The target is the Staphylococcus competence protein ComK: MTPIAKLLYFKSVIGPENLTISQFTTHQFTYPSTINNTLHYFLETHQKSYTLQIKQARQILKIRKFVPIYVKKDIILFPLKTQRAPIQYYINAHMITGLKSQGPQTIIFFENGFHITN

The starting binder is a nanobody (VHH): QVQLQESGGGLVQAGGSLRLSCAASGTFYIILRTGWYRQAPGKEREFVAAILIGGSPRYADSVKGRFTISRDNAKNTVYLQMNSLKPEDTAVYYCAVLAYRARSGSFPLYWGQGTQVTVSS

Co-folded model of the target and the binder:
Amino acid sequence: MTPIAKLLYFKSVIGPENLTISQFTTHQFTYPSTINNTLHYFLETHQKSYTLQIKQARQILKIRKFVPIYVKKDIILFPLKTQRAPIQYYINAHMITGLKSQGPQTIIFFENGFHITN
Amino acid sequence: QVQLQESGGGLVQAGGSLRLSCAASGTFYIILRTGWYRQAPGKEREFVAAILIGGSPRYADSVKGRFTISRDNAKNTVYLQMNSLKPEDTAVYYCAVLAYRARSGSFPLYWGQGTQVTVSS
């Protein structure tokens, strides 16, 4: 593909039907599943096990909560937690340039000029 | 909490070189990105260069080929080597660290206090 698609984030769309959006620099793709199930599938397409990646990250980083997921060199997914809400985003750390808090909201900036408000 | 120590600014003639340093200290965080930003009087703060969690560098177009960002993991220090300096590089240079705190699932951004770089013609 001549334009290079770079993964920015996964976003959970919470409602009567659970959907997950994967946002790339060039396009977005919608999965008809929860964010956790989508992440399991995504890792499988990269020949990785979700459970193994979580176990390894916990051991290496000595953390228990909000564990990042290593997929490959340019894709390391970090859960974004807001107060009291379920995790709605997994953010590719490779693409974040900054973050700003505005009251209860967090604004996340990406290299391509995109931002999201959580 | 992350603490940042910047050094290496100063006065230099056009065509000269400076090396800025940003040493990060603190516990219980993962560094995702360390960057340099600059702000000239009367202008908005602008991106200069960054080094990402995997070691990949990024540069603003205005500094490509002249500036080099690097990291010394043993010293937890990021360097900005600035060569072929021009008067338009005159600014206060800020180090910024984007981190991740696993305990809260948050992405705090920390800023240094800035170091002046002045390039005389």

The site on ComK combines hydrophobic strand residues (F78, P79, I91, L99), helix residues (L61, A93, H94) and loop residues (I63, F66, L80, K81, I96, E111). The nanobody meets it with its CDR1, CDR2 and CDR3 loops. Numbering runs sequentially along each chain and follows no antibody scheme.

Every structure and outcome here comes from computation, and none is measured in the laboratory. Each trial is compared with the parent sequence, meaning the best design up to that point.

## Trial 1: positions 54 and 100

What happens with G54->L in CDR2 and Y100->I in CDR3?

Predicted affinity falls sharply. Binder Y100 lies against target F78 and P79 and hydrogen-bonds to the backbone of target F66 and P79, while binder G54 has no stable contact. Isoleucine lacks both the ring and the hydroxyl, a plausible cause, but the substitutions are not separated and the variant cannot be placed reliably. Neither is kept.

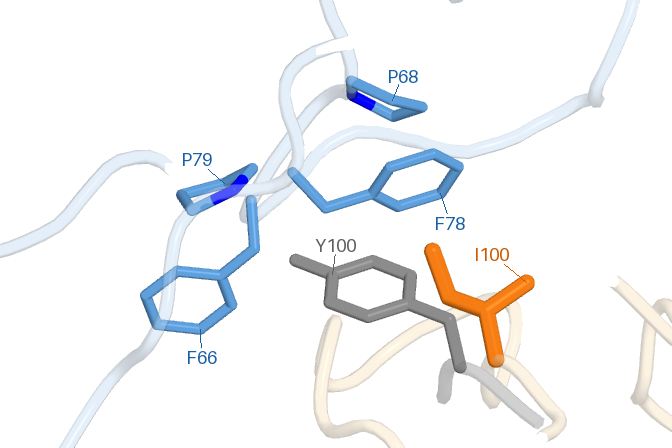
Y100->I overlaid on the parent's pose near target F66, P68, F78 and P79, with the old side chain gray, the new one orange and target residues blue. Here and below, any dashes link polar atoms that lie close in one sampled model; the description keeps to bonds found in a majority of the models.

## Trial 2: positions 33, 100 and 107

How does the binder respond to R33->S in CDR1 with Y100->F and F107->L in CDR3?

The result is a predicted loss, and the parent sequence stays. Binder R33 touches target T97 and forms a salt bridge with target E111, and binder F107 sits among target F78, L80, I91, I96 and L99. A charge, a hydroxyl and an aromatic ring disappear together. With no dependable model of the new complex, any of them could be responsible.

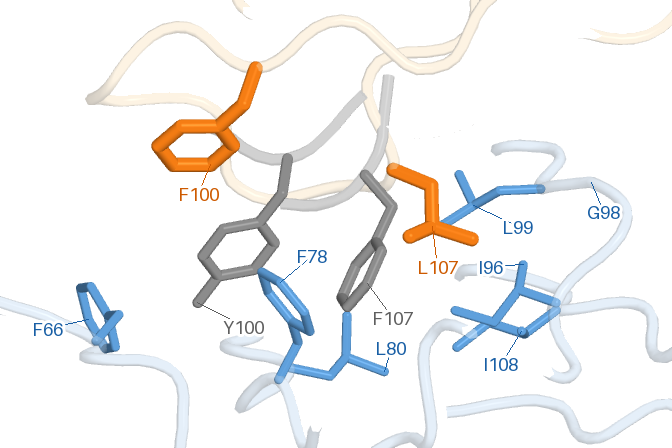
F107->L and Y100->F overlaid on the parent's pose, with target F66, F78, L80, I96 and L99.

## Trial 3: position 100

What does Y100->M do alone?

Computed binding goes down, so tyrosine stays. Methionine is hydrophobic, but it has no flat ring for target F78 and P79 and no hydroxyl for the target backbone. The variant's placement is uncertain, so this trial isolates the value of tyrosine without showing which feature matters more.

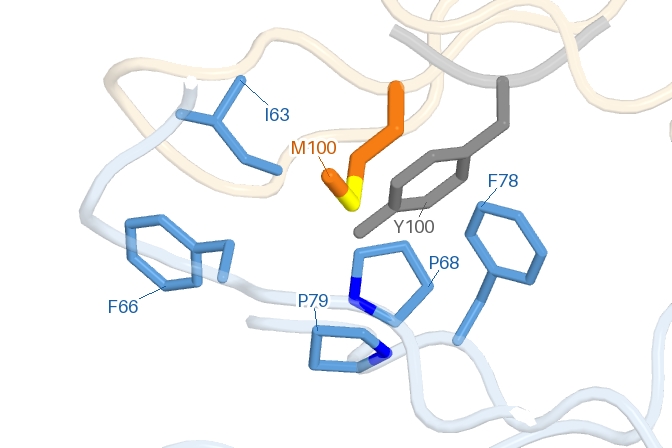
Y100->M beside target I63, F66, P68, F78 and P79.

## Trial 4: positions 100 and 107

What if Y100->T is paired with F107->Y?

The pair is predicted to be very harmful and is dropped. Threonine has a hydroxyl but is probably too short to reach the target backbone as tyrosine does. At binder position 107, an added hydroxyl could be costly to bury among hydrophobic residues. Both ideas are inferences, since no reliable arrangement emerges.

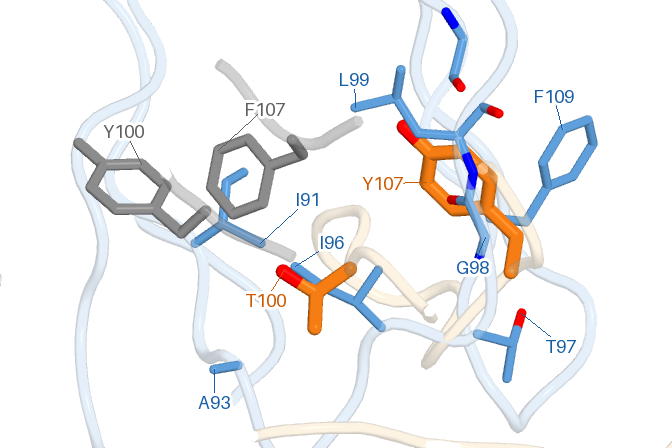
F107->Y and Y100->T overlaid on the parent's pose, with target I91, A93, I96 and L99.

## Trial 5: positions 33 and 107

How do R33->Y and F107->N fare together?

They bring a large predicted loss, and neither is carried forward. Tyrosine cannot replace the salt bridge to target E111, and small, polar asparagine seems a poor match for the hydrophobic patch around target I91 and I96. The new contacts are unresolved, but keeping binder Y100 is evidently not enough.

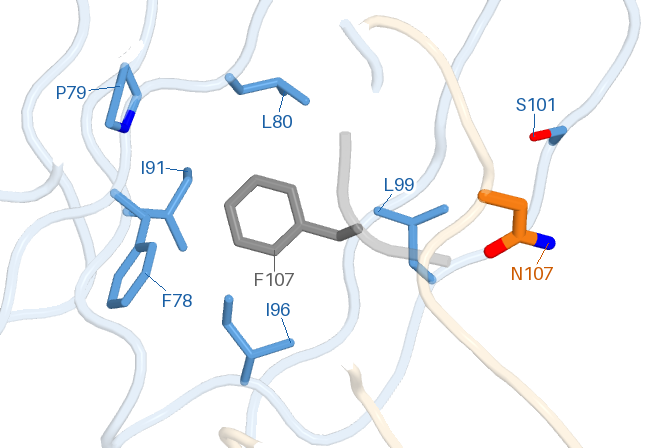
F107->N overlaid on the parent's pose, among target F78, L80, I91, I96 and L99.

## Trial 6: position 107

What is the effect of F107->M by itself?

Predicted affinity is about level, and the parent sequence stays. Methionine keeps contact with target L80 and I91, gives up target F78, I96 and L99, and adds a backbone hydrogen bond to target N118. Elsewhere, binder I53 meets target F78 and binder L109 meets target T106, while binder I30 leaves target L61 and binder L98 leaves target I96. A flexible hydrophobic side chain appears acceptable here, perhaps because these shifts offset each other.

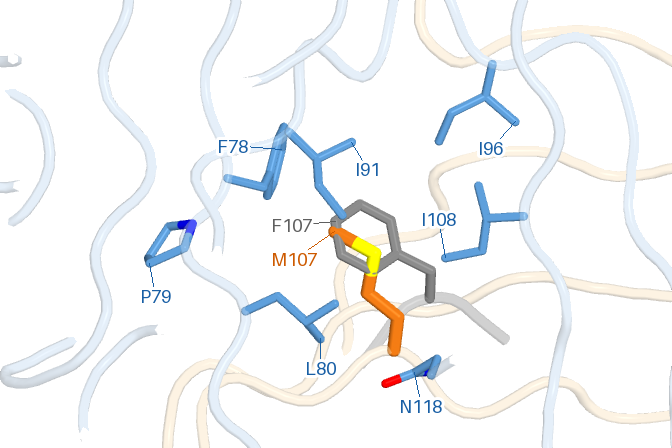
F107->M with target F78, L80, I91, I96 and N118.

## Trial 7: positions 58 and 102

What follows from R58->K in CDR2 and A102->P in CDR3?

The pair is predicted to be harmless, though it offers no advantage and is not adopted. Lysine preserves arginine's salt bridge to target E111, and proline rests against target I63 as alanine does. Each new residue seems to do the job of the old one.

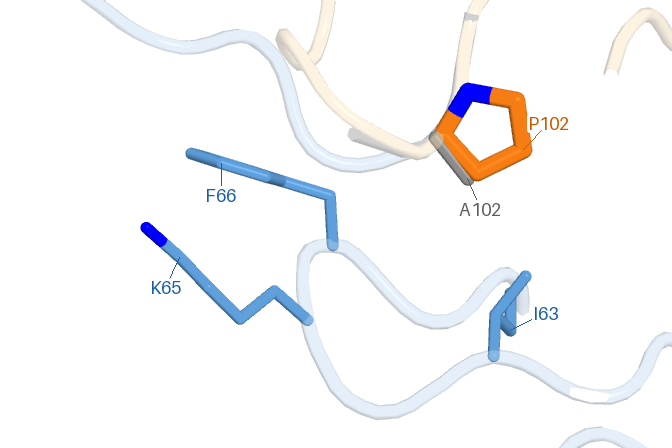
A102->P beside target I63, K65 and F66.

## Trial 9's companion pattern aside

## Trial 8: positions 30, 100 and 107

Where do I30->E in CDR1, Y100->S and F107->Y lead?

Computed binding goes down steeply, and all are discarded. Binder I30 nestles against target L61 and F78, hydrophobic partners that would be expected to disfavor a charged glutamate. Serine also removes the ring and reach of binder Y100, and position 107 again acquires a hydroxyl. Without a trustworthy pose, their shares of the loss are unknown.

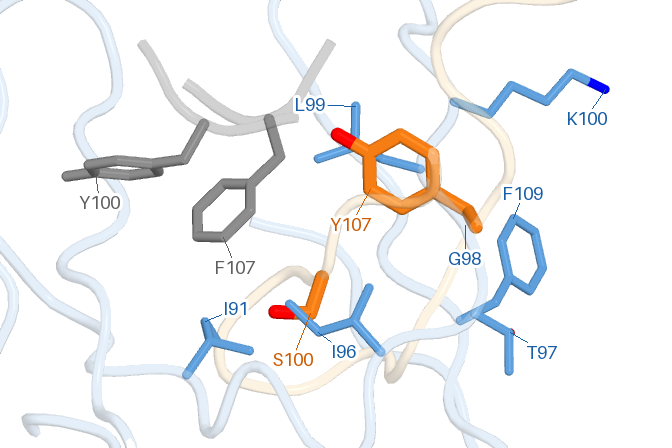
F107->Y and Y100->S overlaid on the parent's pose, with target I91, I96, T97 and L99.

## Trial 9: positions 56 and 102

What happens when S56->I in CDR2 accompanies A102->P?

Predicted affinity rises, and both enter the parent sequence. Binder S56 has no lasting contact, whereas isoleucine reaches target H94 and offers its ring a nonpolar surface. Binder P102 retains the contact with target I63. The added packing is the likelier explanation, given the level result with proline in trial 7, but S56->I is not tested alone.

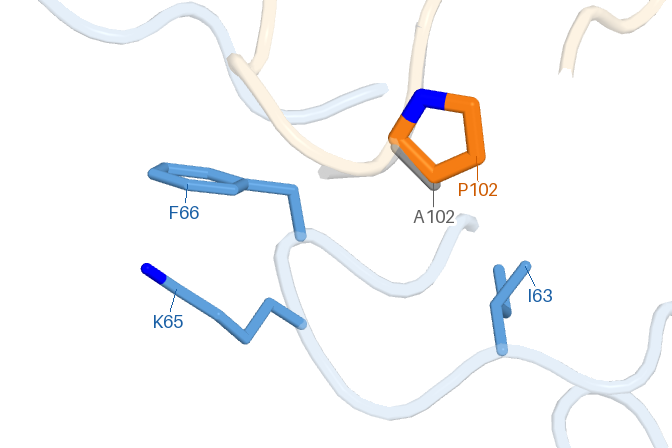
A102->P with target I63, K65 and F66.

## Trial 10: positions 103 and 105

How does CDR3 take R103->F and G105->L?

There is a large predicted loss, so the parent sequence stands. Binder R103 only grazes target F66, but binder G105 makes a hydrogen bond with target K81, backbone to backbone. Glycine permits close approaches and unusual turns, which leucine might obstruct. That remains an inference, as the variant has no well-defined placement.

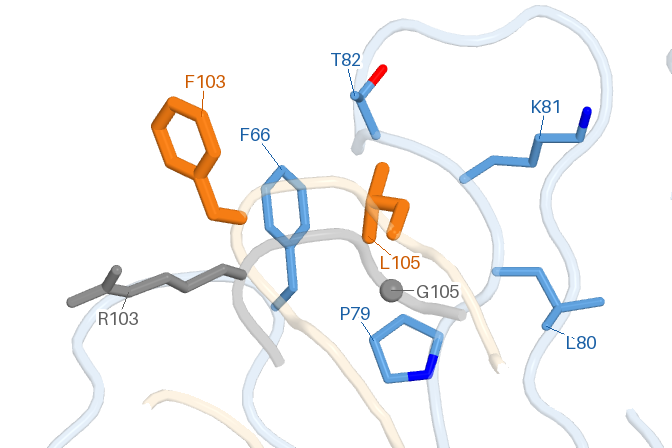
G105->L and R103->F near target F66, L80, K81 and T82.

## Trial 11: positions 98 and 105

What about L98->M with G105->D, both in CDR3?

Predicted affinity falls a long way, and neither is kept. Binder L98 leans on target I96, a hydrophobic role that methionine could plausibly fill. Aspartate might seem a partner for target K81, but the existing bond is to that lysine's backbone. Losing glycine is again a suspect, although the new complex is too uncertain to confirm it.

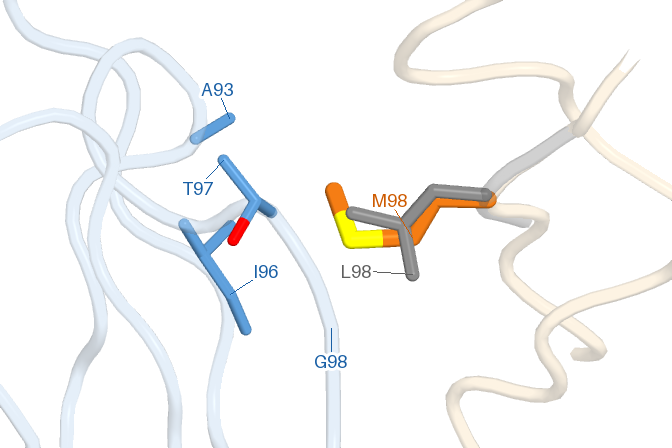
L98->M overlaid on the parent's pose, beside target A93, I96, T97 and G98.

## Trial 12: positions 33 and 100

What comes of combining R33->A and Y100->F?

The combination is predicted to be strongly harmful and is set aside. Phenylalanine keeps a ring for target F78 and P79 but lacks tyrosine's hydrogen-bonding hydroxyl. Alanine removes the long, charged side chain that reaches target T97 and E111. No reliable pose results, and as in trial 2, the hydroxyl and the arginine are lost together, so neither can be singled out.

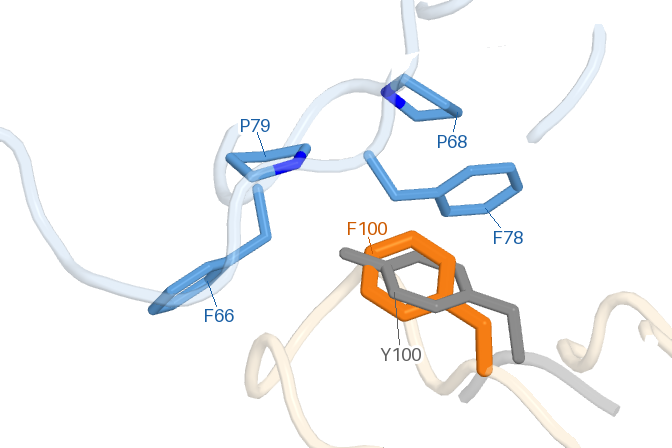
Y100->F beside target F66, P68, F78 and P79.

## Trial 13: positions 32, 103 and 109

What do L32->I in CDR1 and R103->A and L109->Q in CDR3 change?

They give a predicted gain, and all join the parent sequence. Binder I32 keeps leucine's contacts with target F78 and A93, and binder A103 brushes target F66 as arginine does. Binder Q109 comes lightly against target T97, G98 and L99, where leucine has no consistent contact. Binder R58 also acquires a hydrogen bond to target H94. These small adjustments may add up, but no single substitution can take the credit.

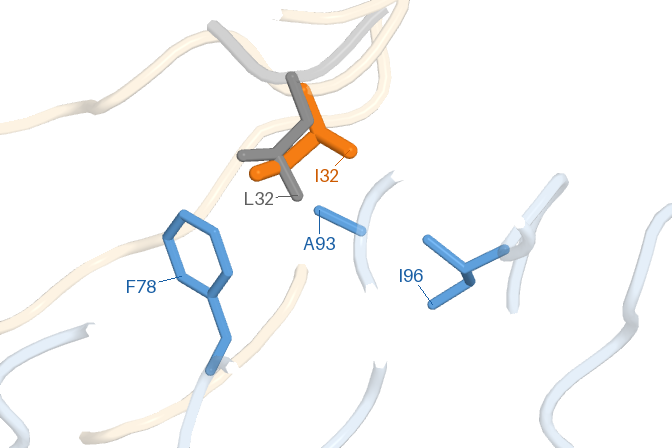
L32->I with target F78, A93 and I96.

## Trial 14: positions 54, 104 and 105

How does the design fare with G54->Q, S104->D and G105->I?

Computed binding goes far down, leaving the parent sequence unchanged. Binder G54 in CDR2 has no regular partner, and binder S104 in CDR3 only skims target F66 and K81. Branched isoleucine at position 105 could disrupt the backbone bond to target K81. The variant cannot be positioned with confidence, but like trials 10 and 11, it replaces binder G105.

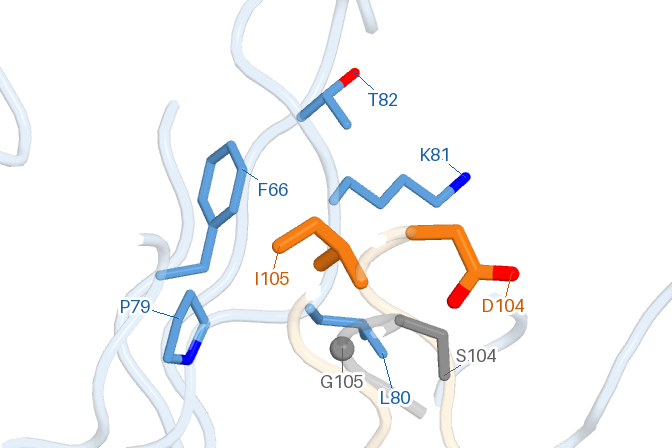
G105->I and S104->D near target F66, L80, K81 and T82.

## Trial 15: position 58

What does R58->G do on its own?

It causes a large predicted loss, so arginine stays. Binder R58 lies against target E111, forms a salt bridge with it and hydrogen-bonds to target H94. Glycine does none of this. Binder R33 also loses its bridge to target E111 while gaining a bond to the backbone of target T97, and binder F107 parts from target L99. Arginine's interactions apparently outweigh any repulsion from nearby target K6.

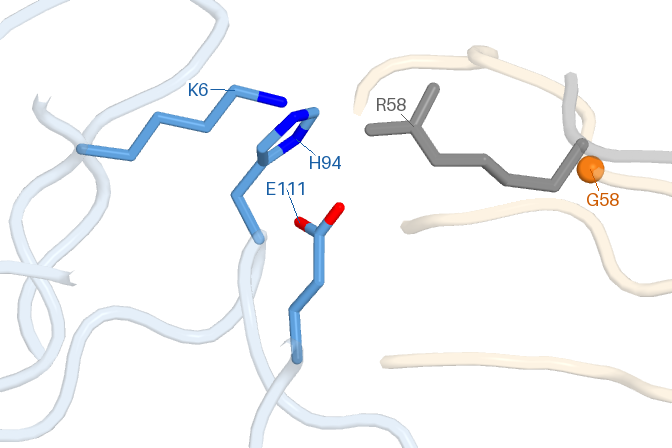
R58->G beside target K6, H94 and E111.

## Trial 16: positions 55, 58 and 109

What results from G55->D and R58->K in CDR2 with Q109->L in CDR3?

Predicted affinity falls, and none is retained. Binder position 55 has no settled contact either way. Unlike in trial 7, binder K58 makes no bridge to target E111 and merely brushes target H94, and binder R33 loses its bridge too. Binder L109 does settle against target L99 and T106, but that packing may be too little to offset the lost polar interactions.

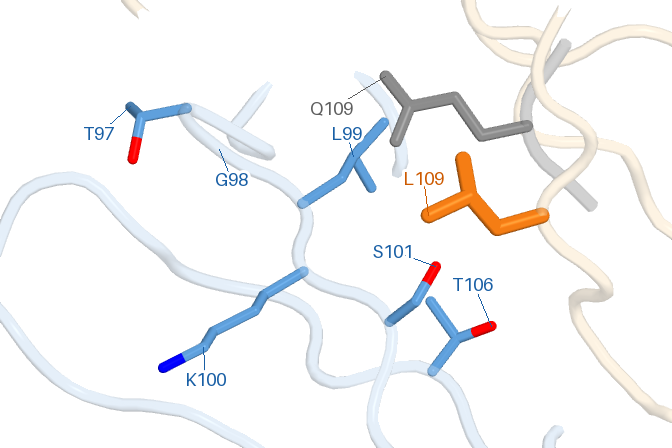
Q109->L with target T97, G98, L99 and T106.

## Trial 17: position 108

How does P108->Y in CDR3 affect the design?

It is predicted to be helpful and becomes part of the parent sequence. Proline has no persistent contact, and tyrosine only just reaches target L99. Neighboring binder Q109 now packs against target L99, while binder R33 loses its bridge to target E111. Tyrosine's own contact hardly explains the gain. Removing proline may let the loop settle more favorably.

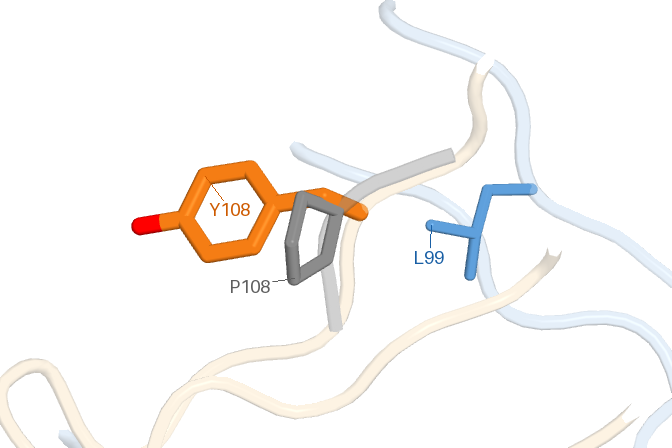
P108->Y beside target L99.

## Trial 18: position 100

What happens with Y100->P?

Predicted affinity falls heavily, and tyrosine is retained. Proline cannot reproduce its reach to the backbone of target F66 and P79 or its aromatic contact with target F78, and may also bend CDR3. The variant yields no dependable pose against which to check this.

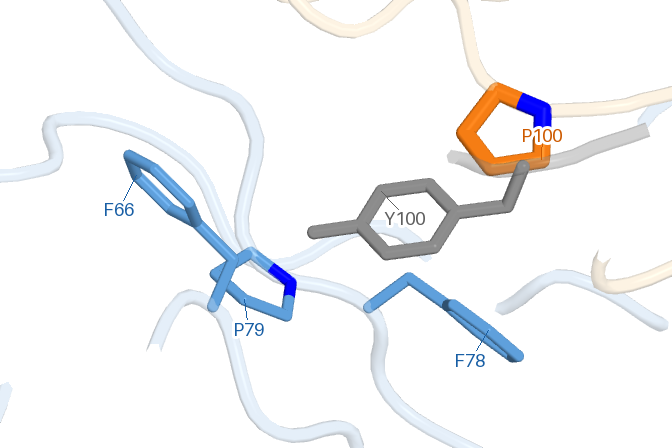
Y100->P overlaid on the parent's pose, with target F66, F78 and P79.

## The resulting design

The best design overall is: QVQLQESGGGLVQAGGSLRLSCAASGTFYIIIRTGWYRQAPGKEREFVAAILIGGIPRYADSVKGRFTISRDNAKNTVYLQMNSLKPEDTAVYYCAVLAYRPASGSFYQYWGQGTQVTVSS

It carries L32->I, S56->I, A102->P, R103->A, P108->Y and L109->Q. Its predicted affinity is far above that of the start, and its interface is modelled with confidence. In that model, binder I53 lies against target I76 and F78, binder I56 reaches target K73 as well as H94, and binder Q109 hydrogen-bonds to the backbone of target L99.

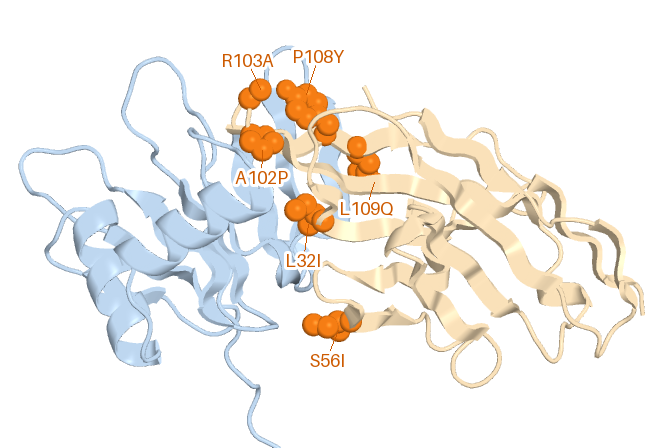
The whole final complex, with the target pale blue, the binder pale orange and side chains that differ from the start as orange spheres.

## What ComK wants from a binder

The predictions favor a CDR3 that combines hydrophobic packing with hydrogen bonds to the target backbone. They favor tyrosine at binder position 100, against target F78 and P79, and glycine at 105, beside target K81. Every variant replacing either fares worse, although the glycine is never changed alone. Binder position 107 suits a large hydrophobic side chain near target L80 and I91, with phenylalanine and methionine about equal.

Around this core, the favored design has nonpolar side chains at binder positions 30, 32, 52, 53, 56, 98 and 102, and tyrosine is preferred to proline at 108. Binder position 58 calls for a positive side chain that reaches target E111, which arginine does more consistently than lysine. The salt bridge from binder R33 appears dispensable, though that residue still touches target T97.

The predictions argue against replacing binder Y100 or stripping the side chain from binder R58. Less directly, since these changes come only in combinations, they also discourage adding a side chain at binder position 105, replacing binder R33, or putting polar groups at binder positions 30 and 107.